# Fitting a nanobody to the copper chaperone PCu(A)C

A protein surface that mixes charged, polar and small nonpolar groups poses a chemical problem: a binder must cover the nonpolar atoms while compensating the polar ones for the water they lose. The site considered here, a patch of strands and adjoining loops on the copper chaperone PCu(A)C from Aquabacterium, is such a surface.

Target sequence: MRRHHIAFSIALGLSFSAHAGSGHSHGDAHAVKALHGGVVSEAKHLTFELVPHTDNVTLHVRDHGQPVRAEGGSARLTLLSGAAKSSLDLRPSGVGQLSAPLQQPIAAGSKVVALVKLPGKSPTQVRFAIK

Starting nanobody: EVQLVESGGGQVETGGSLRLSCQASGSLSSITFMAWFRQRPGKEREFVATIFIRDGGTTYGSSVKGRFTISRDNAKSTVYLQMNSLKPEDTAVYYCYAIYPGSPSWGQGTQVTVSS

The predicted pose of the binder on its target:
Amino acid sequence: MRRHHIAFSIALGLSFSAHAGSGHSHGDAHAVKALHGGVVSEAKHLTFELVPHTDNVTLHVRDHGQPVRAEGGSARLTLLSGAAKSSLDLRPSGVGQLSAPLQQPIAAGSKVVALVKLPGKSPTQVRFAIK
Amino acid sequence: EVQLVESGGGQVETGGSLRLSCQASGSLSSITFMAWFRQRPGKEREFVATIFIRDGGTTYGSSVKGRFTISRDNAKSTVYLQMNSLKPEDTAVYYCYAIYPGSPSWGQGTQVTVSS
Repeated sequence: MRRHHIAFSIALGLSFSAHAGSGHSHGDAHAVKALHGGVVSEAKHLTFELVPHTDNVTLHVRDHGQPVRAEGGSARLTLLSGAAKSSLDLRPSGVGQLSAPLQQPIAAGSKVVALVKLPGKSPTQVRFAIK
Repeated sequence: EVQLVESGGGQVETGGSLRLSCQASGSLSSITFMAWFRQRPGKEREFVATIFIRDGGTTYGSSVKGRFTISRDNAKSTVYLQMNSLKPEDTAVYYCYAIYPGSPSWGQGTQVTVSS
């Protein structure tokens, strides 16, 4: 099976130069690599990485590869699993990250819409598909 | 590294009350949230309640909402779980959980037994 899951985030593997198909980190030239084992999505030149742990969920935010200041920010996740819809508010939990506990693990196949508010930045909406 | 020590578990009759305590080894100010999870006999660990330390926001699992209350005392570096109207289904080991920069921490657990 020749699936490239530089998961989502693409538009970008358009280069002939290096790699035929630029096989991975790029196709998508595209794909921004996960640094924390999560699902990556980009919006407004920021990189968002959502990591669903068993007992918590953590959102990492990077600006040009560098963790942003999360202090004073917030994020609201809307979780869609089949017909079920729920929401969850994250609070700053360290440099470049926001977290909350999970009442139950986020199921594979769930869709997540995050509304992220950071000091000095416009509210940003990003979407994730949980594998 | 934060160490968490639970106390207050024990045996109580249906309809009774207990208060669990979880003391953290340092100031709560470095902790984003503390939570209670429980593991009932033969079941997977499940969420009970959480409190965000900075703003005091709370969330409860559906099976305990209206009966359990989570609170904190920053001066004692302690989080409490007040459990009222206890049912046999509340029999479980209750675990304290905290997240802070670095990694999460779990307590060792305290047994709660609700007799008919």

All structures and binding outcomes here are computer predictions, not measurements. Residues are numbered sequentially along each chain, without an antibody numbering scheme. Each candidate carries a mutation in the binder and is compared with the baseline, the best design so far. Only a mutation that improves on the baseline is carried forward.

## The strand face and its edges

The first candidate, Y97S, alters a tyrosine in the binder's CDR3 loop that rests against target D55 and hydrogen-bonds to target N56. The variant is predicted to be strongly affinity-lowering. No reliable bound arrangement emerges, probably because serine lacks the ring and holds its hydroxyl too close to the backbone to replace the tyrosine's.

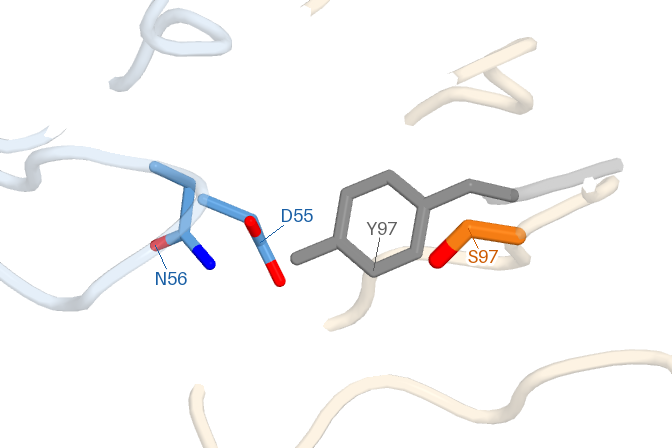
Y97S is shown with target D55 and N56, with the old side chain gray, the new one orange and target residues blue. Dashes in these pictures mark polar contacts in a single prediction; the text goes by what most predictions agree on, which may be fewer bonds.

In CDR1, F33N replaces a phenylalanine that covers target A100 and P101. Relative to the baseline, predicted binding deteriorates sharply. The binder can no longer be placed with confidence, which suggests that a small polar amide is a poor partner for this nonpolar patch.

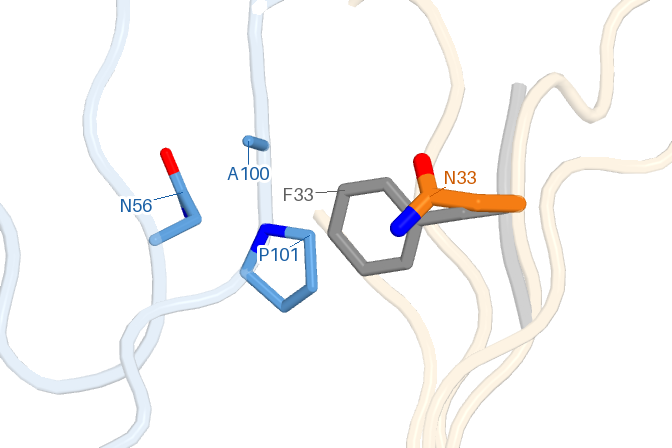
F33N is overlaid on the earlier pose, with target N56, A100 and P101.

Next door, T32H changes a threonine that lies against target S93. The prediction is a large reduction in affinity. The modelled complex is uncertain, but an imidazole ring may be too bulky for a position so near the strand.

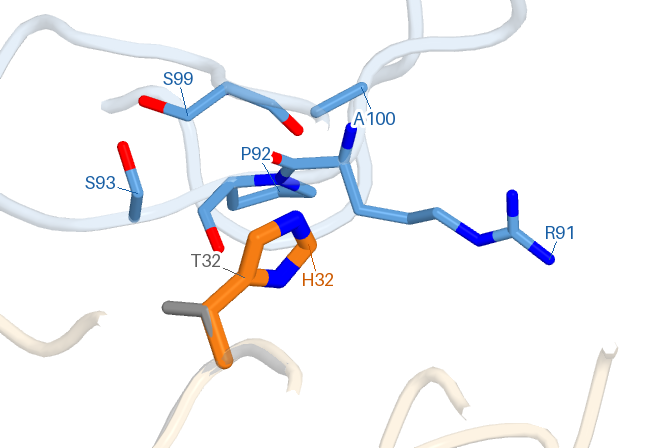
T32H is overlaid on the earlier pose, with target R91, P92, S93, S99 and A100.

In CDR2, D55E lengthens the binder aspartate that forms a salt bridge with target R91. This variant is predicted to roughly preserve affinity, so aspartate stays. Glutamate makes the same bridge, implying that charge matters more here than exact reach.

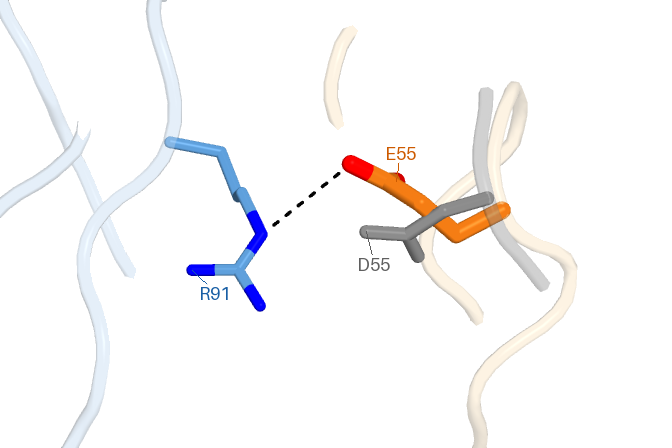
Binder mutation D55E is shown with target R91.

T50F puts an aromatic ring in place of a CDR2 threonine that contacts target P101. Against the baseline, computed binding falls steeply. No dependable pose is found, and crowding against the proline is a plausible cause.

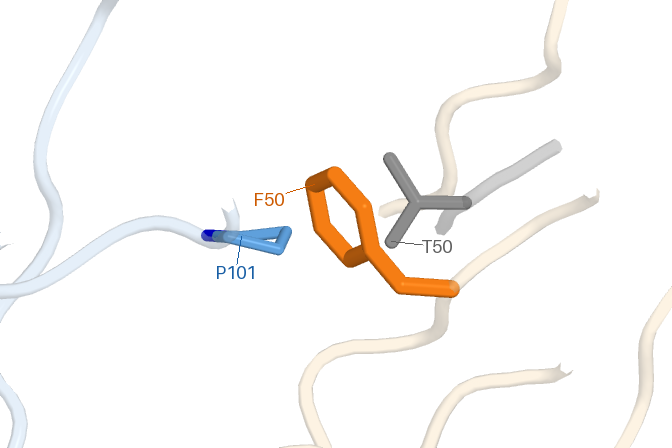
T50F is shown with target P101.

T50I replaces the same threonine, beside target P101, with another branched side chain. The prediction is again much lower affinity, with an uncertain pose. Both replacements add bulk and remove a hydroxyl, so either size or lost polarity could be responsible.

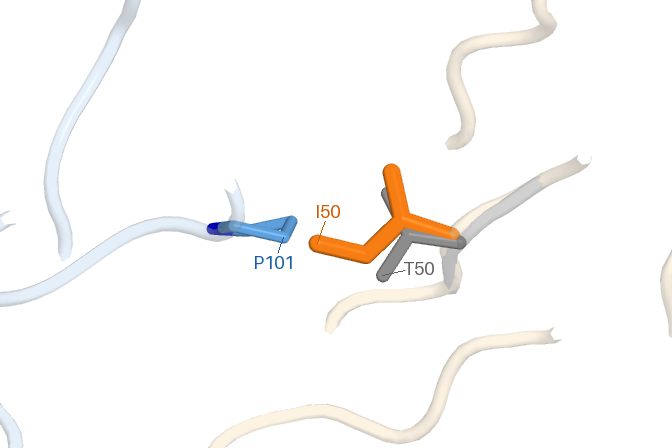
T50I is overlaid on the earlier pose, with target P101.

## Around the CDR loops

The baseline is still the starting design. Y100N changes a CDR3 tyrosine that only grazes target S93. The variant is predicted to be about neutral for affinity and is not kept. Asparagine grazes the same serine, suggesting that the tyrosine ring contributes little directly.

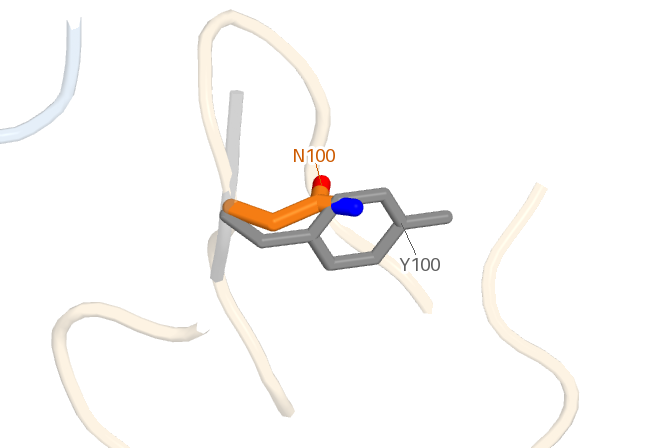
Y100N is shown, with no target residue near enough to draw.

S30D introduces a negative charge at a CDR1 position with no consistent target contact. Relative to the baseline, predicted binding is essentially unchanged, and serine stays. The aspartate finds no lasting partner either, which probably explains its lack of effect.

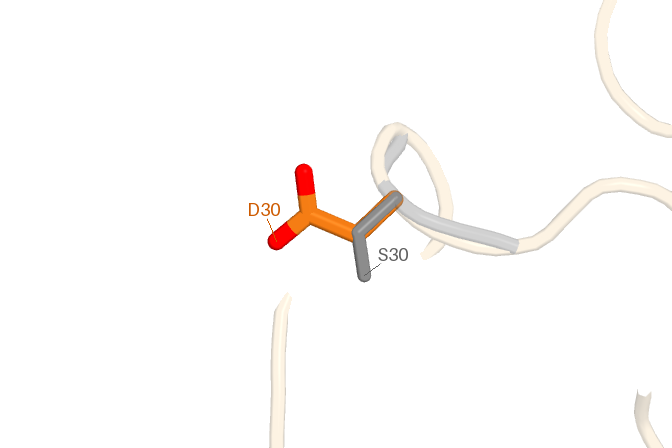
S30D is shown with the old binder overlaid on the new pose and no target residue near enough to draw.

In CDR3, I99T shortens an isoleucine that leans on target N56. The computed result is a large loss of affinity, and the binding geometry becomes unreliable. Threonine keeps the branching but offers less hydrocarbon, so nonpolar packing may matter even against a polar target residue.

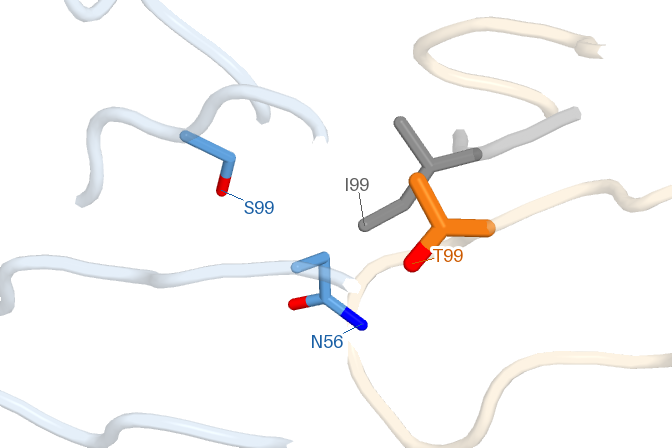
I99T is shown with target N56 and S99.

R54N replaces the CDR2 arginine that forms a salt bridge with target E71. The variant is predicted to bind far more weakly. It yields no trustworthy pose, presumably because asparagine has neither the charge nor the length to maintain the bridge.

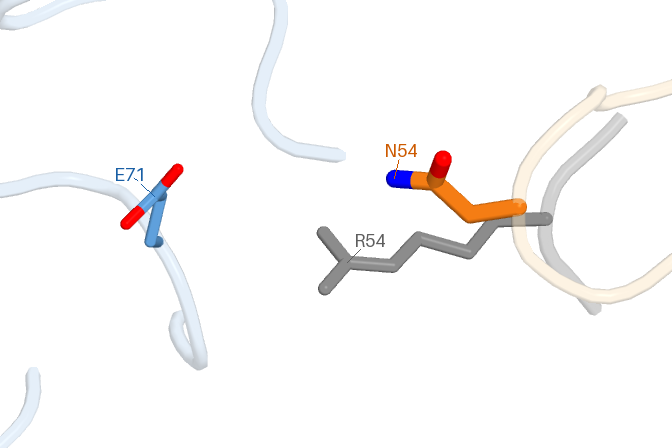
R54N is shown with target E71.

R54Y exchanges the same partner of target E71 for a large aromatic residue. Compared with the baseline, modelled binding deteriorates severely. The pose is again unresolved, and it appears that bulk and a hydroxyl cannot substitute for positive charge.

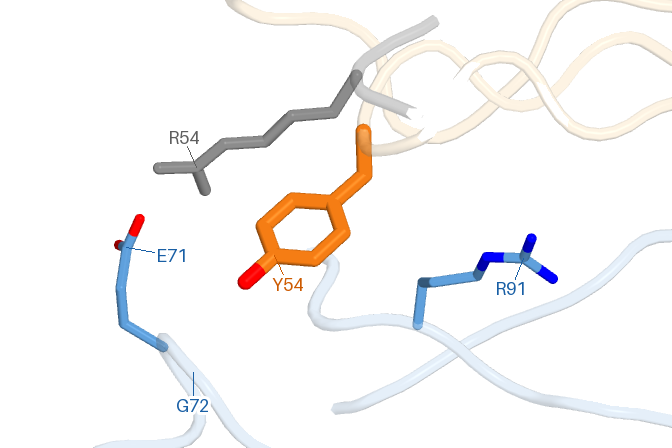
R54Y is overlaid on the earlier pose, with target E71, G72 and R91.

## Aromatic side chains of CDR2 and CDR3

Y100W enlarges the binder tyrosine that brushes target S93. The prediction is enhanced affinity, and this candidate becomes the baseline. Tryptophan makes only the marginal contact that tyrosine and asparagine make, so the contacts do not explain the gain.

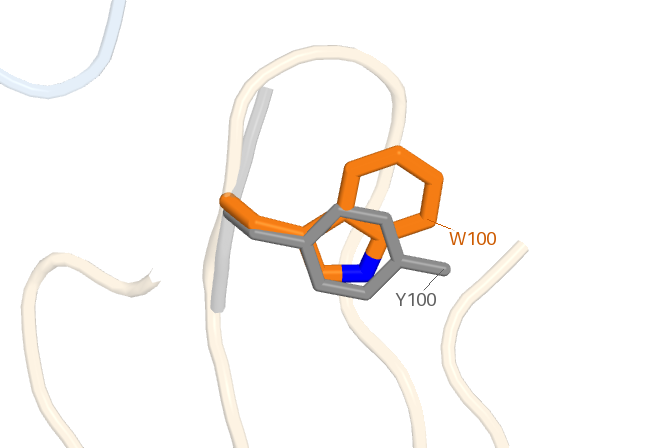
Y100W is shown, with no target residue near enough to draw.

F52W enlarges a CDR2 phenylalanine lying across target R91, A100 and P101. This variant is predicted to lower affinity greatly. Tryptophan touches the same residues, but a salt bridge between binder R45 and target D55 disappears elsewhere. The larger ring may disturb how the rest of the binder sits.

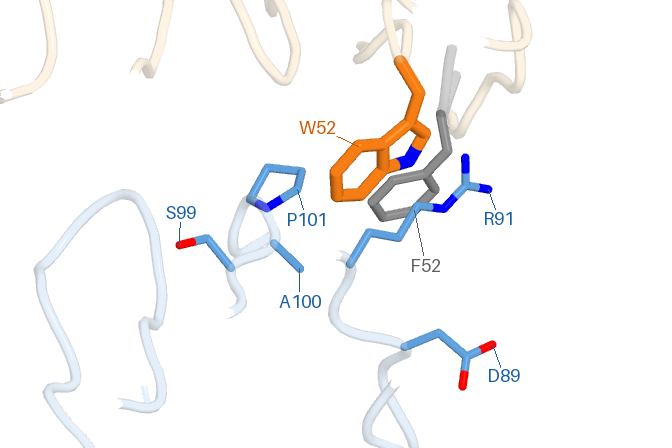
F52W is shown with target D89, R91, S99, A100 and P101.

Y97R places a positive charge where the binder's tyrosine meets target D55 and N56. Relative to the baseline, predicted binding worsens sharply. The arginine forms a salt bridge with target D55, but the pose shifts. Binder F33 gains contact with target N56, while binder R45 and W106 lose target D55 and binder F47 loses target P101. Together with Y97S, this suggests that the tyrosine helps seat the surrounding interface in a way that an ion pair cannot.

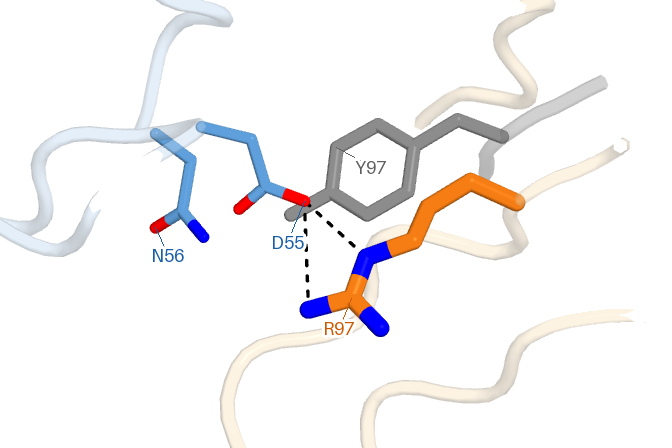
Y97R is shown with target D55 and N56.

## Loop positions facing target S93, E71 and R91

On the Y100W baseline, P101S replaces a CDR3 proline in light contact with target S93 and G94. The prediction is higher affinity, and the mutation is kept. The new serine only skims target S93, but neighbouring binder G102 gains a backbone-to-backbone hydrogen bond with that residue. Removing the proline ring probably frees the loop to align with the target strand.

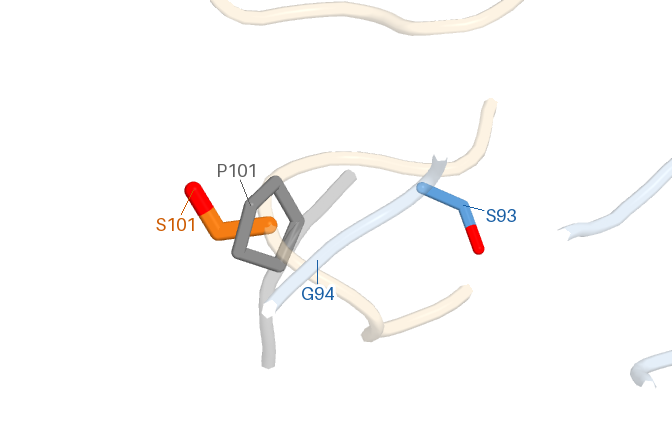
Binder mutation P101S is shown with target S93 and G94.

R54K substitutes lysine for the binder arginine paired with target E71. The variant is predicted to leave affinity about the same, so arginine remains. Lysine retains the salt bridge. Set beside the asparagine and tyrosine candidates, this points to a positive charge on a long side chain as the requirement.

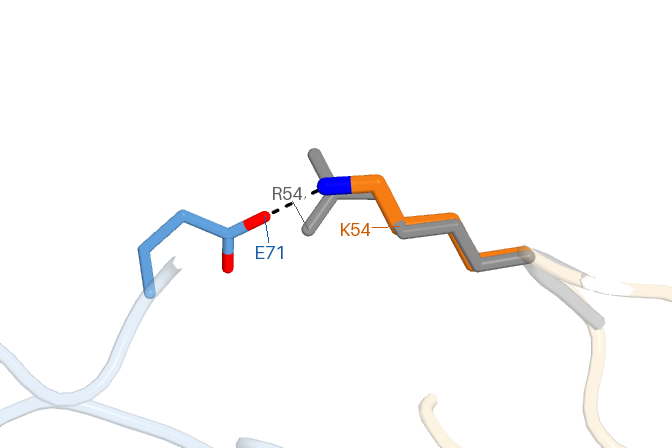
R54K is shown with target E71.

G57L adds a side chain to a CDR2 glycine that scarcely reaches target R91. Against the baseline, computed binding improves, and leucine is retained. It rests on target D89. Elsewhere, binder F33 gains contact with target S99 and binder A35 with target P101, while binder F52 loses its contact with that proline. The benefit may come from a wider contact surface, from the adjusted packing, or from both.

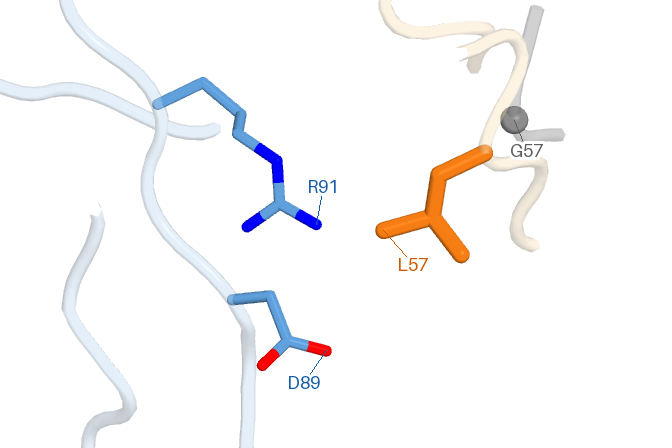
G57L is shown with target D89 and R91.

## The assembled interface

The best design combines Y100W, P101S and G57L. It is predicted to bind far better than the starting nanobody, and its interface is modelled with confidence.

Final sequence: EVQLVESGGGQVETGGSLRLSCQASGSLSSITFMAWFRQRPGKEREFVATIFIRDGLTTYGSSVKGRFTISRDNAKSTVYLQMNSLKPEDTAVYYCYAIWSGSPSWGQGTQVTVSS

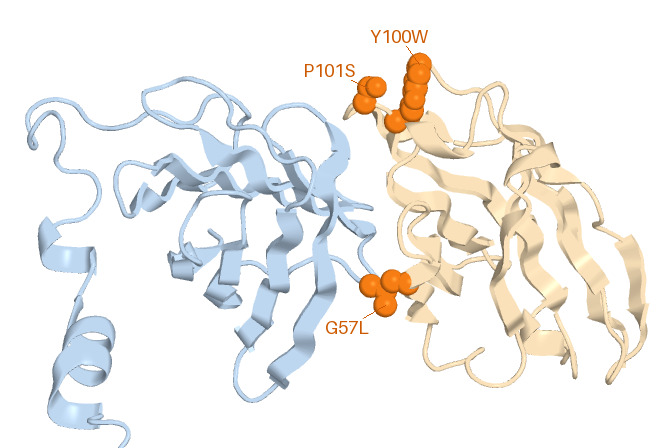
The final complex is shown with the target pale blue, the binder pale orange and the side chains that differ from the start as orange spheres.

The predictions favor closely fitted side chains over the patch around target A100 and P101: phenylalanines at binder positions 33 and 52, and a compact threonine at 50. Near target D55 and N56, they favor binder Y97, with its ring and hydroxyl, and the nonpolar I99. Binder framework residues F37, F47 and W106 add further packing, although no candidate tests them.

Charge should be complementary, with arginine or lysine at binder position 54 facing target E71, and aspartate or glutamate at binder position 55 facing target R91. The predictions also favor binder L57 against target D89, and binder S101, which seems to let the CDR3 backbone pair with target S93. Tryptophan is preferred at binder position 100 for reasons that remain unclear.

The binder changes to avoid, by the same predictions, are added bulk at positions 32, 50 and 52, smaller polar side chains at 33, 97 and 99, loss of the positive charge at 54, and exchange of the tyrosine at 97 for arginine.